Mutations in a nanobody modelled against a fungal phosphopantetheinyl transferase

A tryptophan on one of the target's helices marks this binding site, amid hydrophobic side chains and many arginines and lysines. The target is a 4'-phosphopantetheinyl transferase domain-containing protein from Agaricomycetes, and the binder is a 124-residue nanobody.

Target sequence: MTILGVGVDVLQLSRITSLMSRRTPERMALRILNSHELRLWSALPPDGAQRMRYIAVRWAIKEAAYKAIYHVVKPTWKELSYRTIEGQGSKPFLIYEPLDITEAVKLGQLHASVSHDGDYVFATVIAEAREDALSYVSRYLNLRPLHERARLTLS

Starting nanobody: QVQLVESGGGLVQPGGSLRLSCAASGFDLWLYAMNWVRQPPGKGLEWVSGISFFFGTTVYADSVEGRFTIIRDNDKKMVYLQMTSLKTEDTAVYYCAKDPPHGFPGPRLDFDHEGQGTQVTVSS

Folding the sequences together gives this model.
Amino acid sequence: MTILGVGVDVLQLSRITSLMSRRTPERMALRILNSHELRLWSALPPDGAQRMRYIAVRWAIKEAAYKAIYHVVKPTWKELSYRTIEGQGSKPFLIYEPLDITEAVKLGQLHASVSHDGDYVFATVIAEAREDALSYVSRYLNLRPLHERARLTLS
Amino acid sequence: QVQLVESGGGLVQPGGSLRLSCAASGFDLWLYAMNWVRQPPGKGLEWVSGISFFFGTTVYADSVEGRFTIIRDNDKKMVYLQMTSLKTEDTAVYYCAKDPPHGFPGPRLDFDHEGQGTQVTVSS
């Protein structure tokens, strides 16, 4: 398993609060959140605290994700999602869902962790490389003579 | 109408410093990722540096990291590239470039607007 990159971001919540006082929270949400995340955000209580934290967490995670992967792909804010599996109530996960499928195959799994401490949100993202199927098969063919090459598959 | 106007280029000796400026108008600067790209003589465009929207995560090409700093002033609607420890390889026309909505900055050259460029020449 190869680590493609690591990204870290630290976000001060009071900076988000200051920014939102100048602009509506909906403008920030529309820039950062995809349609699935927007639906969940809109269902949160309108009094602001949970909605602000939802934005701050996804902002920090998506910045950290970008830092982990930008040398391989150029994501958009909308192509990154931090969400739970429906019906399971499990820990949220980070996924890269580009419109161009050829970009999706350049990455393996993304791992994310978020911590809160006072006025700060701390996000870490680790990106795995996707093992190239042809490189894997080629390595096995170099070790196995004859025509075994055509029967190798990657798991 | 989106306009990006670069300035601050010139002739400088190796090891020297220079600050490029990009005046931005016609859009809300803090809502978009911004980039510097350059075109060395006889070569294609190459990405130099970028800054994401809002508070601005900065990223750099390996060849300039540690020597160049991208800065954005949203109130003055300016983007800067502070260059230090300049090398002859840094000789190029430098362009300020705006990403489309929802884009992160980075080495893919699919920007929606660029300026006319400013020449930087590093020679002894």

All structures and binding effects here are computed, and none has been measured. Numbering runs sequentially along each chain, not by an antibody scheme, and the target's tryptophan is Trp77. Every mutation is in the nanobody. Each mutant is made from and compared with the template, meaning the best design so far.

1. Leu31 only grazes target Arg27 and Arg31, as Gly106 does target Tyr66 and Lys74. What does Leu31Val/Gly106Arg do? Prediction: The mutant is far less likely to bind, by the model, and is set aside. It has no reliable placement on the target. An arginine may be too large or too positive beside target Lys74, but the two mutations cannot be separated.

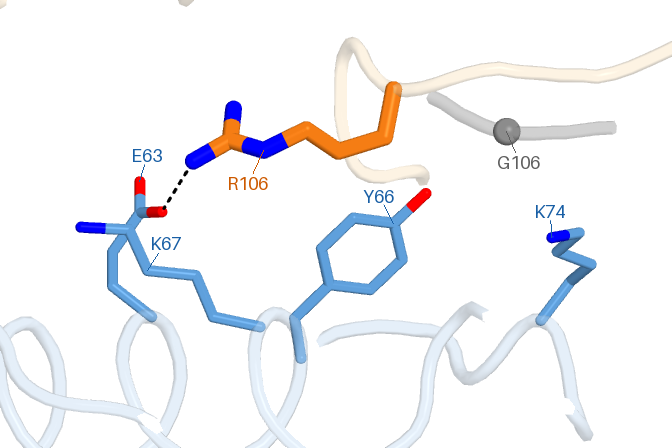
Gly106Arg near target Tyr66 and Lys74, with the old residue in gray, the new one in orange and target residues in blue. In every panel, a dashed line is a polar contact in that particular model; the text follows the consensus of the predictions, so the two can differ.

2. Phe53 rests against target Trp77. How does Phe53Leu fare? Prediction: The modelled interaction gets much stronger, and this mutant becomes the template. Leu53 still meets target Trp77, while binder Trp47 loses contact with target Tyr70. The contacts do not explain so large a gain, though a smaller hydrophobic side chain may fit more easily.

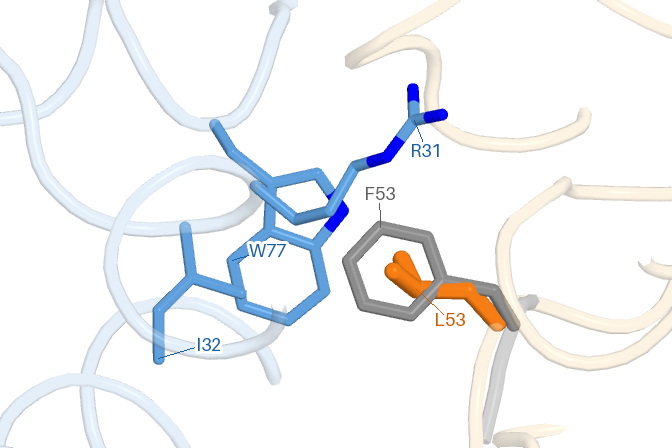
Phe53Leu beside target Arg31, Ile32 and Trp77.

3. Gly56 makes only faint contact with target Trp59. What follows from Gly56Ile? Prediction: Predicted affinity decreases sharply, so glycine stays. Ile56 does lie against target Trp59, but binder Val59 loses target Tyr66 and binder His102 loses target Arg31. The branched side chain may strain a loop that needs glycine's flexibility.

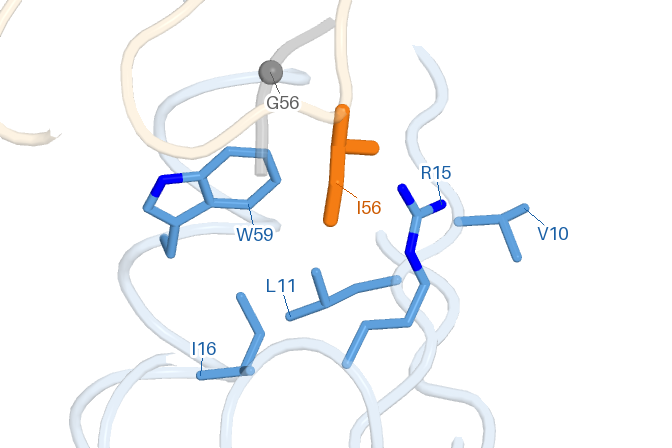
Gly56Ile near target Leu11, Arg15 and Trp59, with the old binder laid onto the new pose.

4. In the template, Leu31 leans on target Arg31. Does Leu31Tyr change the outlook? Prediction: The mutant performs about the same in silico, and the template is kept. Tyr31 reaches target Arg27 as well as Arg31. Either side chain can probably cover the hydrocarbon part of an arginine well enough.

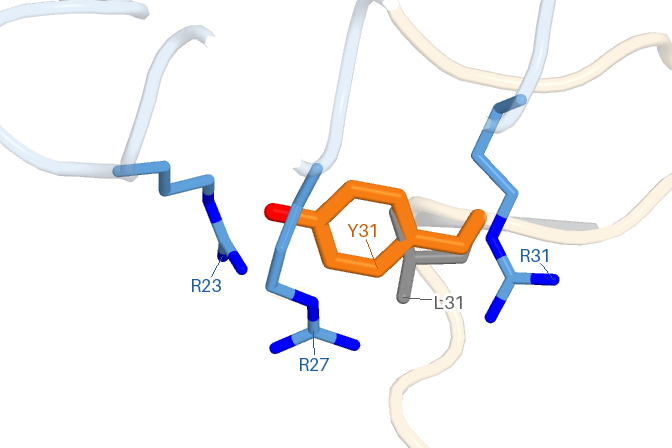
Leu31Tyr with target Arg23, Arg27 and Arg31.

5. Asp28 forms a salt bridge with target Arg27. What happens with Asp28Tyr? Prediction: This is expected to be a much weaker binder, and Asp28 is retained. Tyr28 lies against target Arg27 and hydrogen bonds to it, but the nanobody shifts, and its Ser52 and Thr57 lose their hydrogen bonds to target Glu63. The negative charge may help hold the whole binder in position.

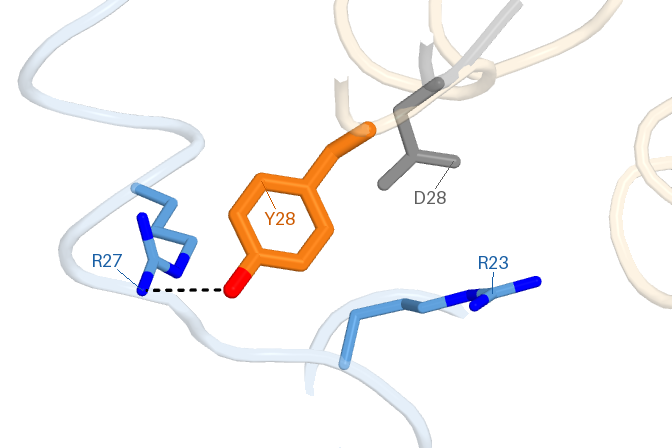
Asp28Tyr beside target Arg23 and Arg27.

6. Ser52 hydrogen bonds to target Glu63, and Asp99 pairs with target Lys74. How does Ser52Lys/Asp99Trp compare? Prediction: It underperforms in silico and is dropped. Lys52 makes a salt bridge with target Glu63, but Trp99 finds no lasting partner. The binder moves, pulling its Thr57 off target Glu63 and Lys67. The new charge pair apparently fails to offset these losses, and either mutation could be responsible.

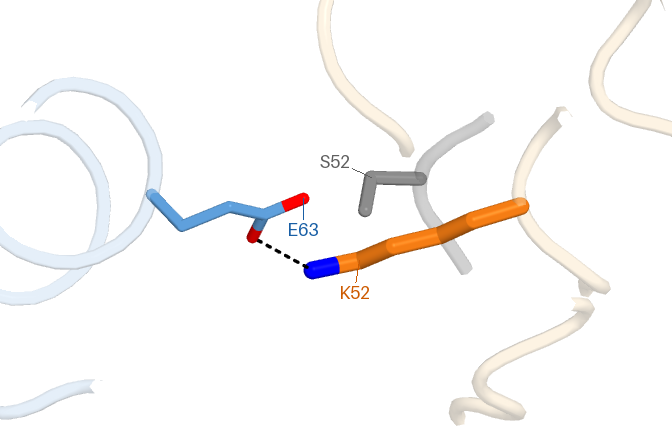
Ser52Lys next to target Glu63.

7. Phe54 contacts target Leu19, Met28, Arg31, Ile32 and Trp59, while Phe104 sits in a pocket of target Lys62, Tyr66, Pro75, Thr76, Trp77 and Leu80. What is the effect of Phe54Ile/Phe104Leu? Prediction: The modelled interaction gets weaker, so the template stands. Ile54 keeps only target Met28 and Trp59, and Leu104 no longer reaches target Lys62 or Leu80. An underfilled pocket is a plausible cause, although the pair does not isolate it.

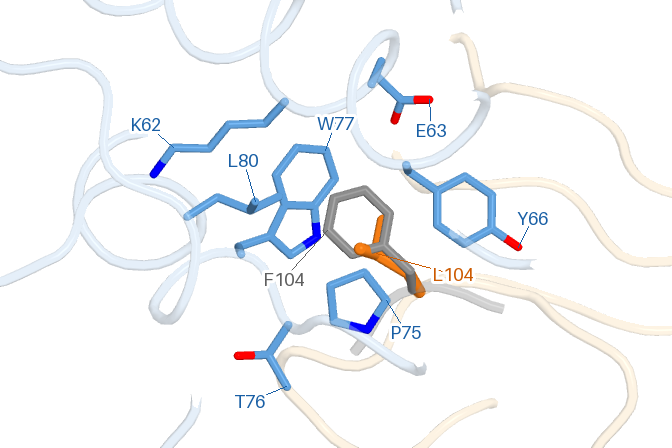
Phe104Leu among target Lys62, Tyr66, Trp77 and Leu80.

8. Trp30 lies against target Leu19 and Arg23, and Phe104 occupies the pocket beside target Trp77. What about Trp30Gln/Phe104Asp? Prediction: By the model, binding becomes far less likely, and neither mutation is kept. No dependable complex emerges. Both mutations swap an aromatic surface for a polar group, and burying aspartate's charge would probably be costly.

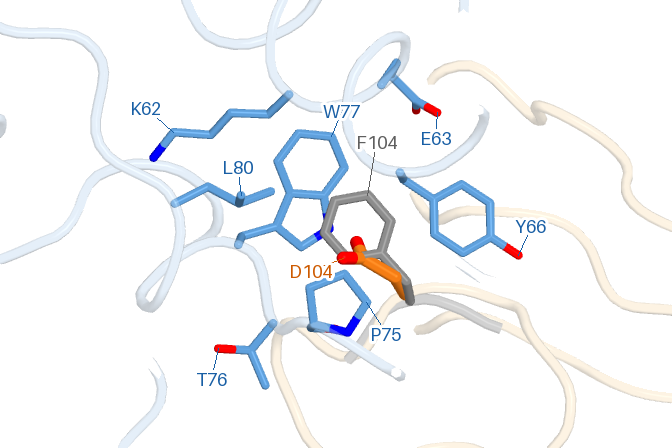
Phe104Asp laid onto the template's pose, near target Glu63, Tyr66 and Trp77.

9. Phe104 spans its pocket from target Tyr66 to Leu80. What does Phe104Pro do alone? Prediction: There is a large decrease in predicted affinity, and phenylalanine remains. Pro104 touches only target Tyr66, and as the nanobody shifts, its Thr57 loses target Glu63 and Lys67. The aromatic ring seems to be an anchor, though proline may also distort the loop.

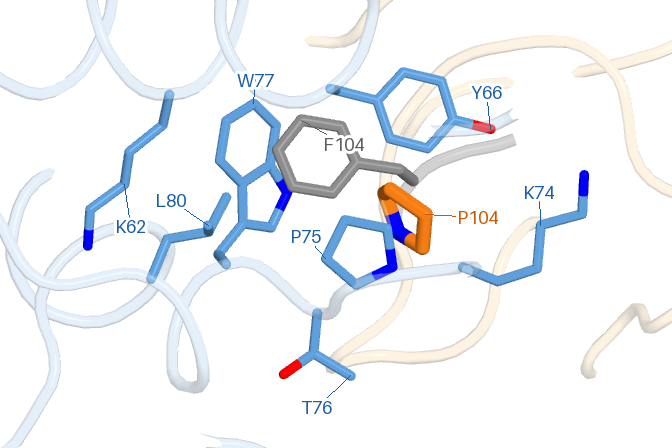
Phe104Pro with target Tyr66, Pro75, Trp77 and Leu80.

10. Leu31 sits against target Arg31. How is Leu31Gln received? Prediction: The mutant underperforms badly in silico and is discarded. The model cannot settle on a binding arrangement, so there are no contacts to inspect. Since leucine and tyrosine both serve here, the position probably needs more nonpolar surface than glutamine offers.

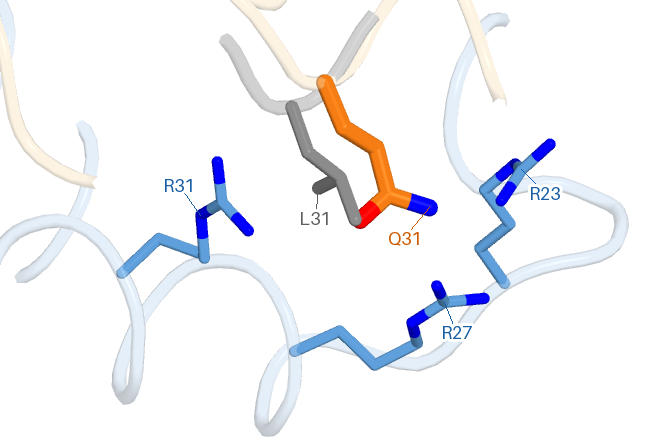
Leu31Gln near target Arg23, Arg27 and Arg31.

11. Leu53 touches target Trp77. What comes of Leu53Lys? Prediction: A much weaker binder is expected, so leucine stays. No trustworthy placement is found. Lysine would bring a charge into hydrophobic surroundings near target Arg31, which probably disfavors it.

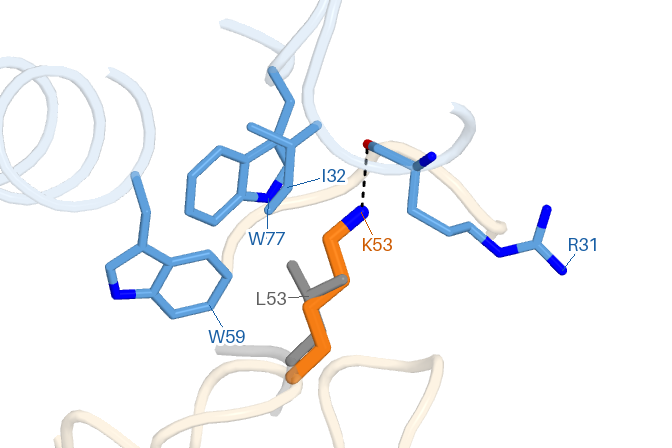
Leu53Lys beside target Arg31, Ile32, Trp59 and Trp77.

12. Trp30 covers target Leu19 and Arg23. His102 contacts target Arg31 and Lys78 and hydrogen bonds to the backbones of target Arg31 and Trp77. How does Trp30Arg/His102Thr do? Prediction: The model rates it far less likely to bind, and the template is unchanged. Its position on the target is uncertain. Arg30 may be repelled by target Arg23, and Thr102 may be too short, but their shares are unknown.

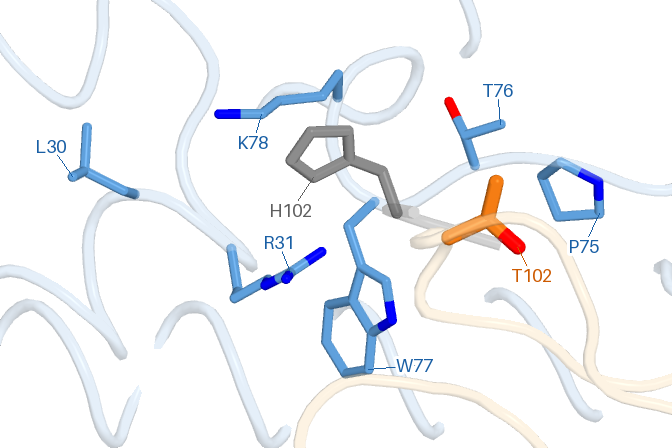
His102Thr laid onto the template's pose, near target Arg31, Trp77 and Lys78.

13. Phe54 lies among target Leu19, Met28, Arg31, Ile32 and Trp59. What does Phe54Gly bring? Prediction: Predicted affinity increases, making this the new template. Gly54 itself hardly meets the target, but binder Trp30 and Leu53 now reach target Met28, and binder Leu31 gains target Arg27. Despite its many contacts, the ring may have kept its neighbors from settling in.

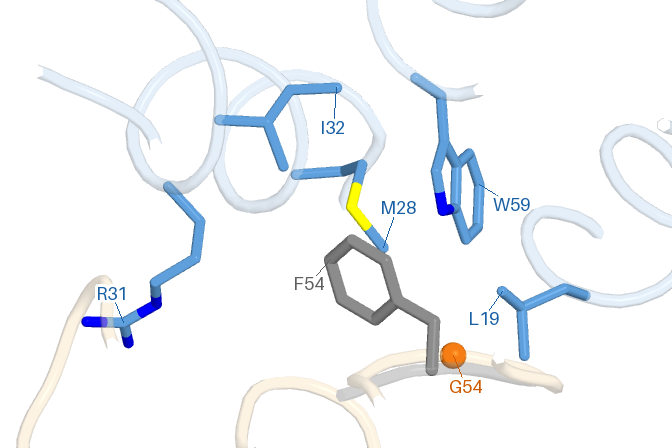
Phe54Gly among target Leu19, Met28, Ile32 and Trp59.

14. Asp28 pairs with target Arg27, and His102 engages target Arg31, Trp77 and Lys78. Where does Asp28Glu/His102Leu rank? Prediction: It is expected to be a weaker binder and is not carried forward. Glu28 preserves the salt bridge. Leu102 touches target Thr76 and Lys78 and keeps the backbone bond to target Trp77, but loses target Arg31. That loss may matter, as may glutamate's extra length.

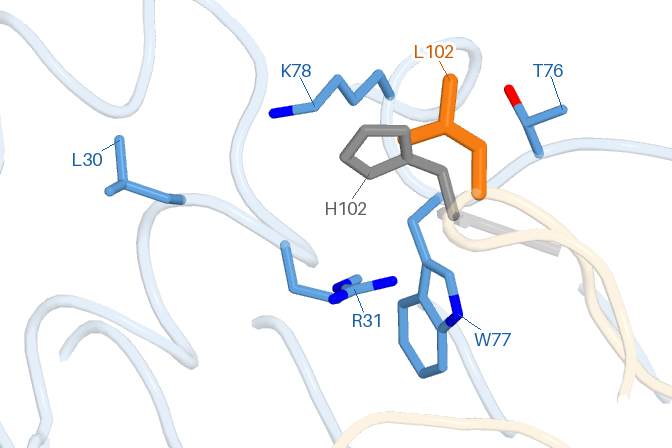
His102Leu with target Arg31, Thr76, Trp77 and Lys78.

15. Trp30 now rests on target Leu19, Arg23 and Met28. What results from Trp30Asp? Prediction: The modelled interaction gets far weaker, so tryptophan is kept. Asp30 forms a salt bridge with target Arg23, but binder Asp75 loses its own bridge to that arginine, and the tryptophan's hydrophobic contacts vanish. Broad nonpolar coverage appears to be worth more here than a complementary charge.

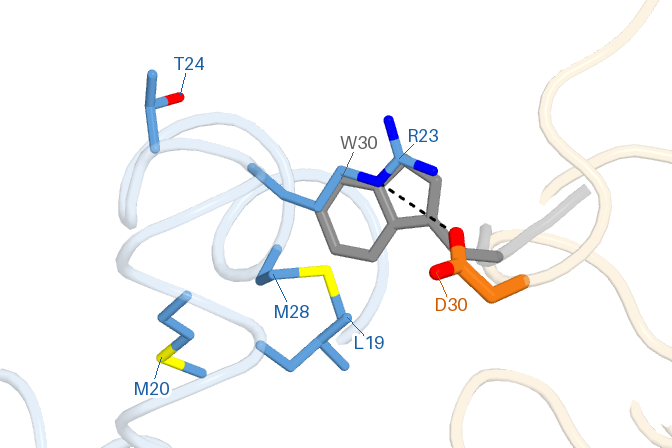
Trp30Asp beside target Leu19, Arg23 and Met28.

16. Gly54 just brushes target Leu19 and Trp59. What does Gly54Leu do? Prediction: Predicted affinity is essentially unchanged, and the template keeps glycine. Leu54 meets target Ile16 and Leu19, while binder Trp30 loses target Leu19. The gain and loss may cancel, suggesting that leucine fits here more easily than phenylalanine.

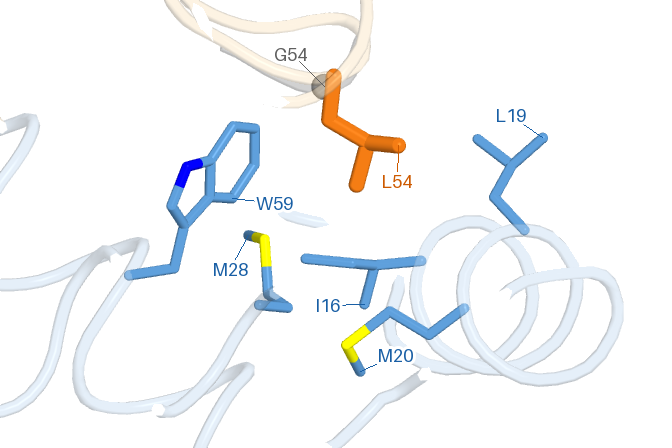
Gly54Leu near target Ile16, Leu19 and Trp59.

17. Ser52 donates a hydrogen bond to target Glu63. How does Ser52Glu perform? Prediction: In silico it underperforms by a wide margin, and serine stays. Glu52 presses against target Glu63, and binder Val59 and Pro105 no longer rest against target Tyr66. Repulsion between the neighboring negative charges is the likely cause.

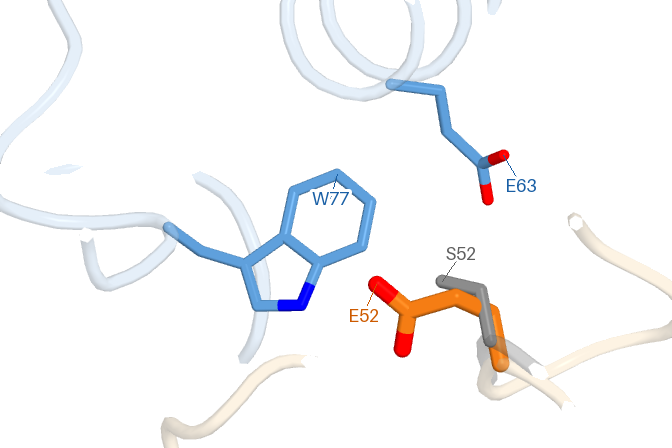
Ser52Glu with target Glu63 and Trp77.

18. His102 contacts target Arg31, Trp77 and Lys78, and Arg108 lies along target Lys74. What is the result of His102Tyr/Arg108Trp? Prediction: The mutant outperforms the template in silico and replaces it. Tyr102 gives up the hydrogen bond to target Arg31 but keeps histidine's other contacts, and Trp108 spreads over target Tyr70, Lys74 and Pro75. Wider coverage and less positive charge beside a lysine could both help, but neither mutation can be credited alone.

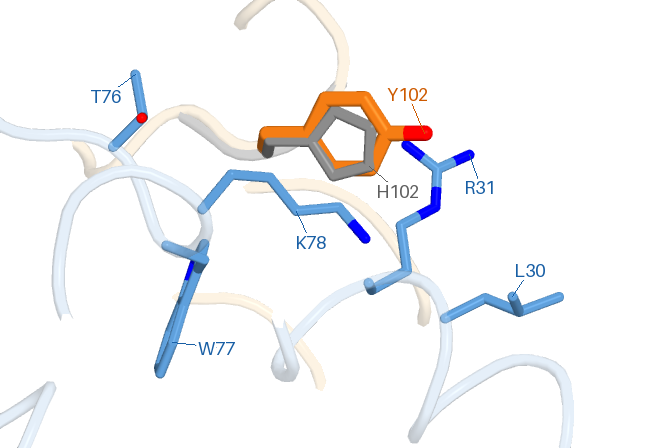
His102Tyr beside target Arg31, Trp77 and Lys78.

The best design overall carries Phe53Leu/Phe54Gly/His102Tyr/Arg108Trp. It is expected to be a much stronger binder than the starting nanobody, and its interface is modelled with confidence.

Final nanobody: QVQLVESGGGLVQPGGSLRLSCAASGFDLWLYAMNWVRQPPGKGLEWVSGISLGFGTTVYADSVEGRFTIIRDNDKKMVYLQMTSLKTEDTAVYYCAKDPPYGFPGPWLDFDHEGQGTQVTVSS

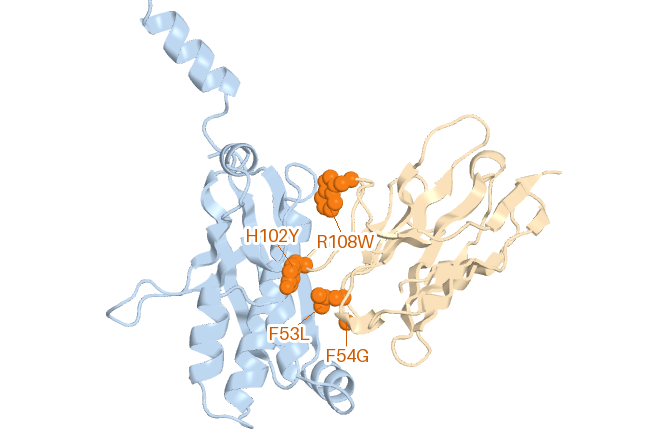
The whole final complex, with the target in pale blue, the binder in pale orange and the side chains that differ from the start as orange spheres.

Against this target, the predictions favor hydrophobic side chains sized to their places. On the binder, Phe104 fills the pocket by target Tyr66 and Trp77, Trp30 covers target Leu19 and Met28, and Leu53 suits the surface beside target Trp77 better than phenylalanine. Binder position 31 takes leucine or tyrosine, position 54 takes glycine or leucine, and Tyr102 and Trp108 are favored as a pair. Among polar contacts, the predictions favor binder Asp28 opposite target Arg27, and the small hydroxyl side chains of binder Ser52 and Thr57 opposite target Glu63.

On the binder, they disfavor trading nonpolar surface for polar or charged groups at positions 30, 31 and 53, as well as proline at 104, isoleucine at 56, tyrosine at 28 and an acid at 52. An added contact is favored only when it is worth more than the contacts it disturbs.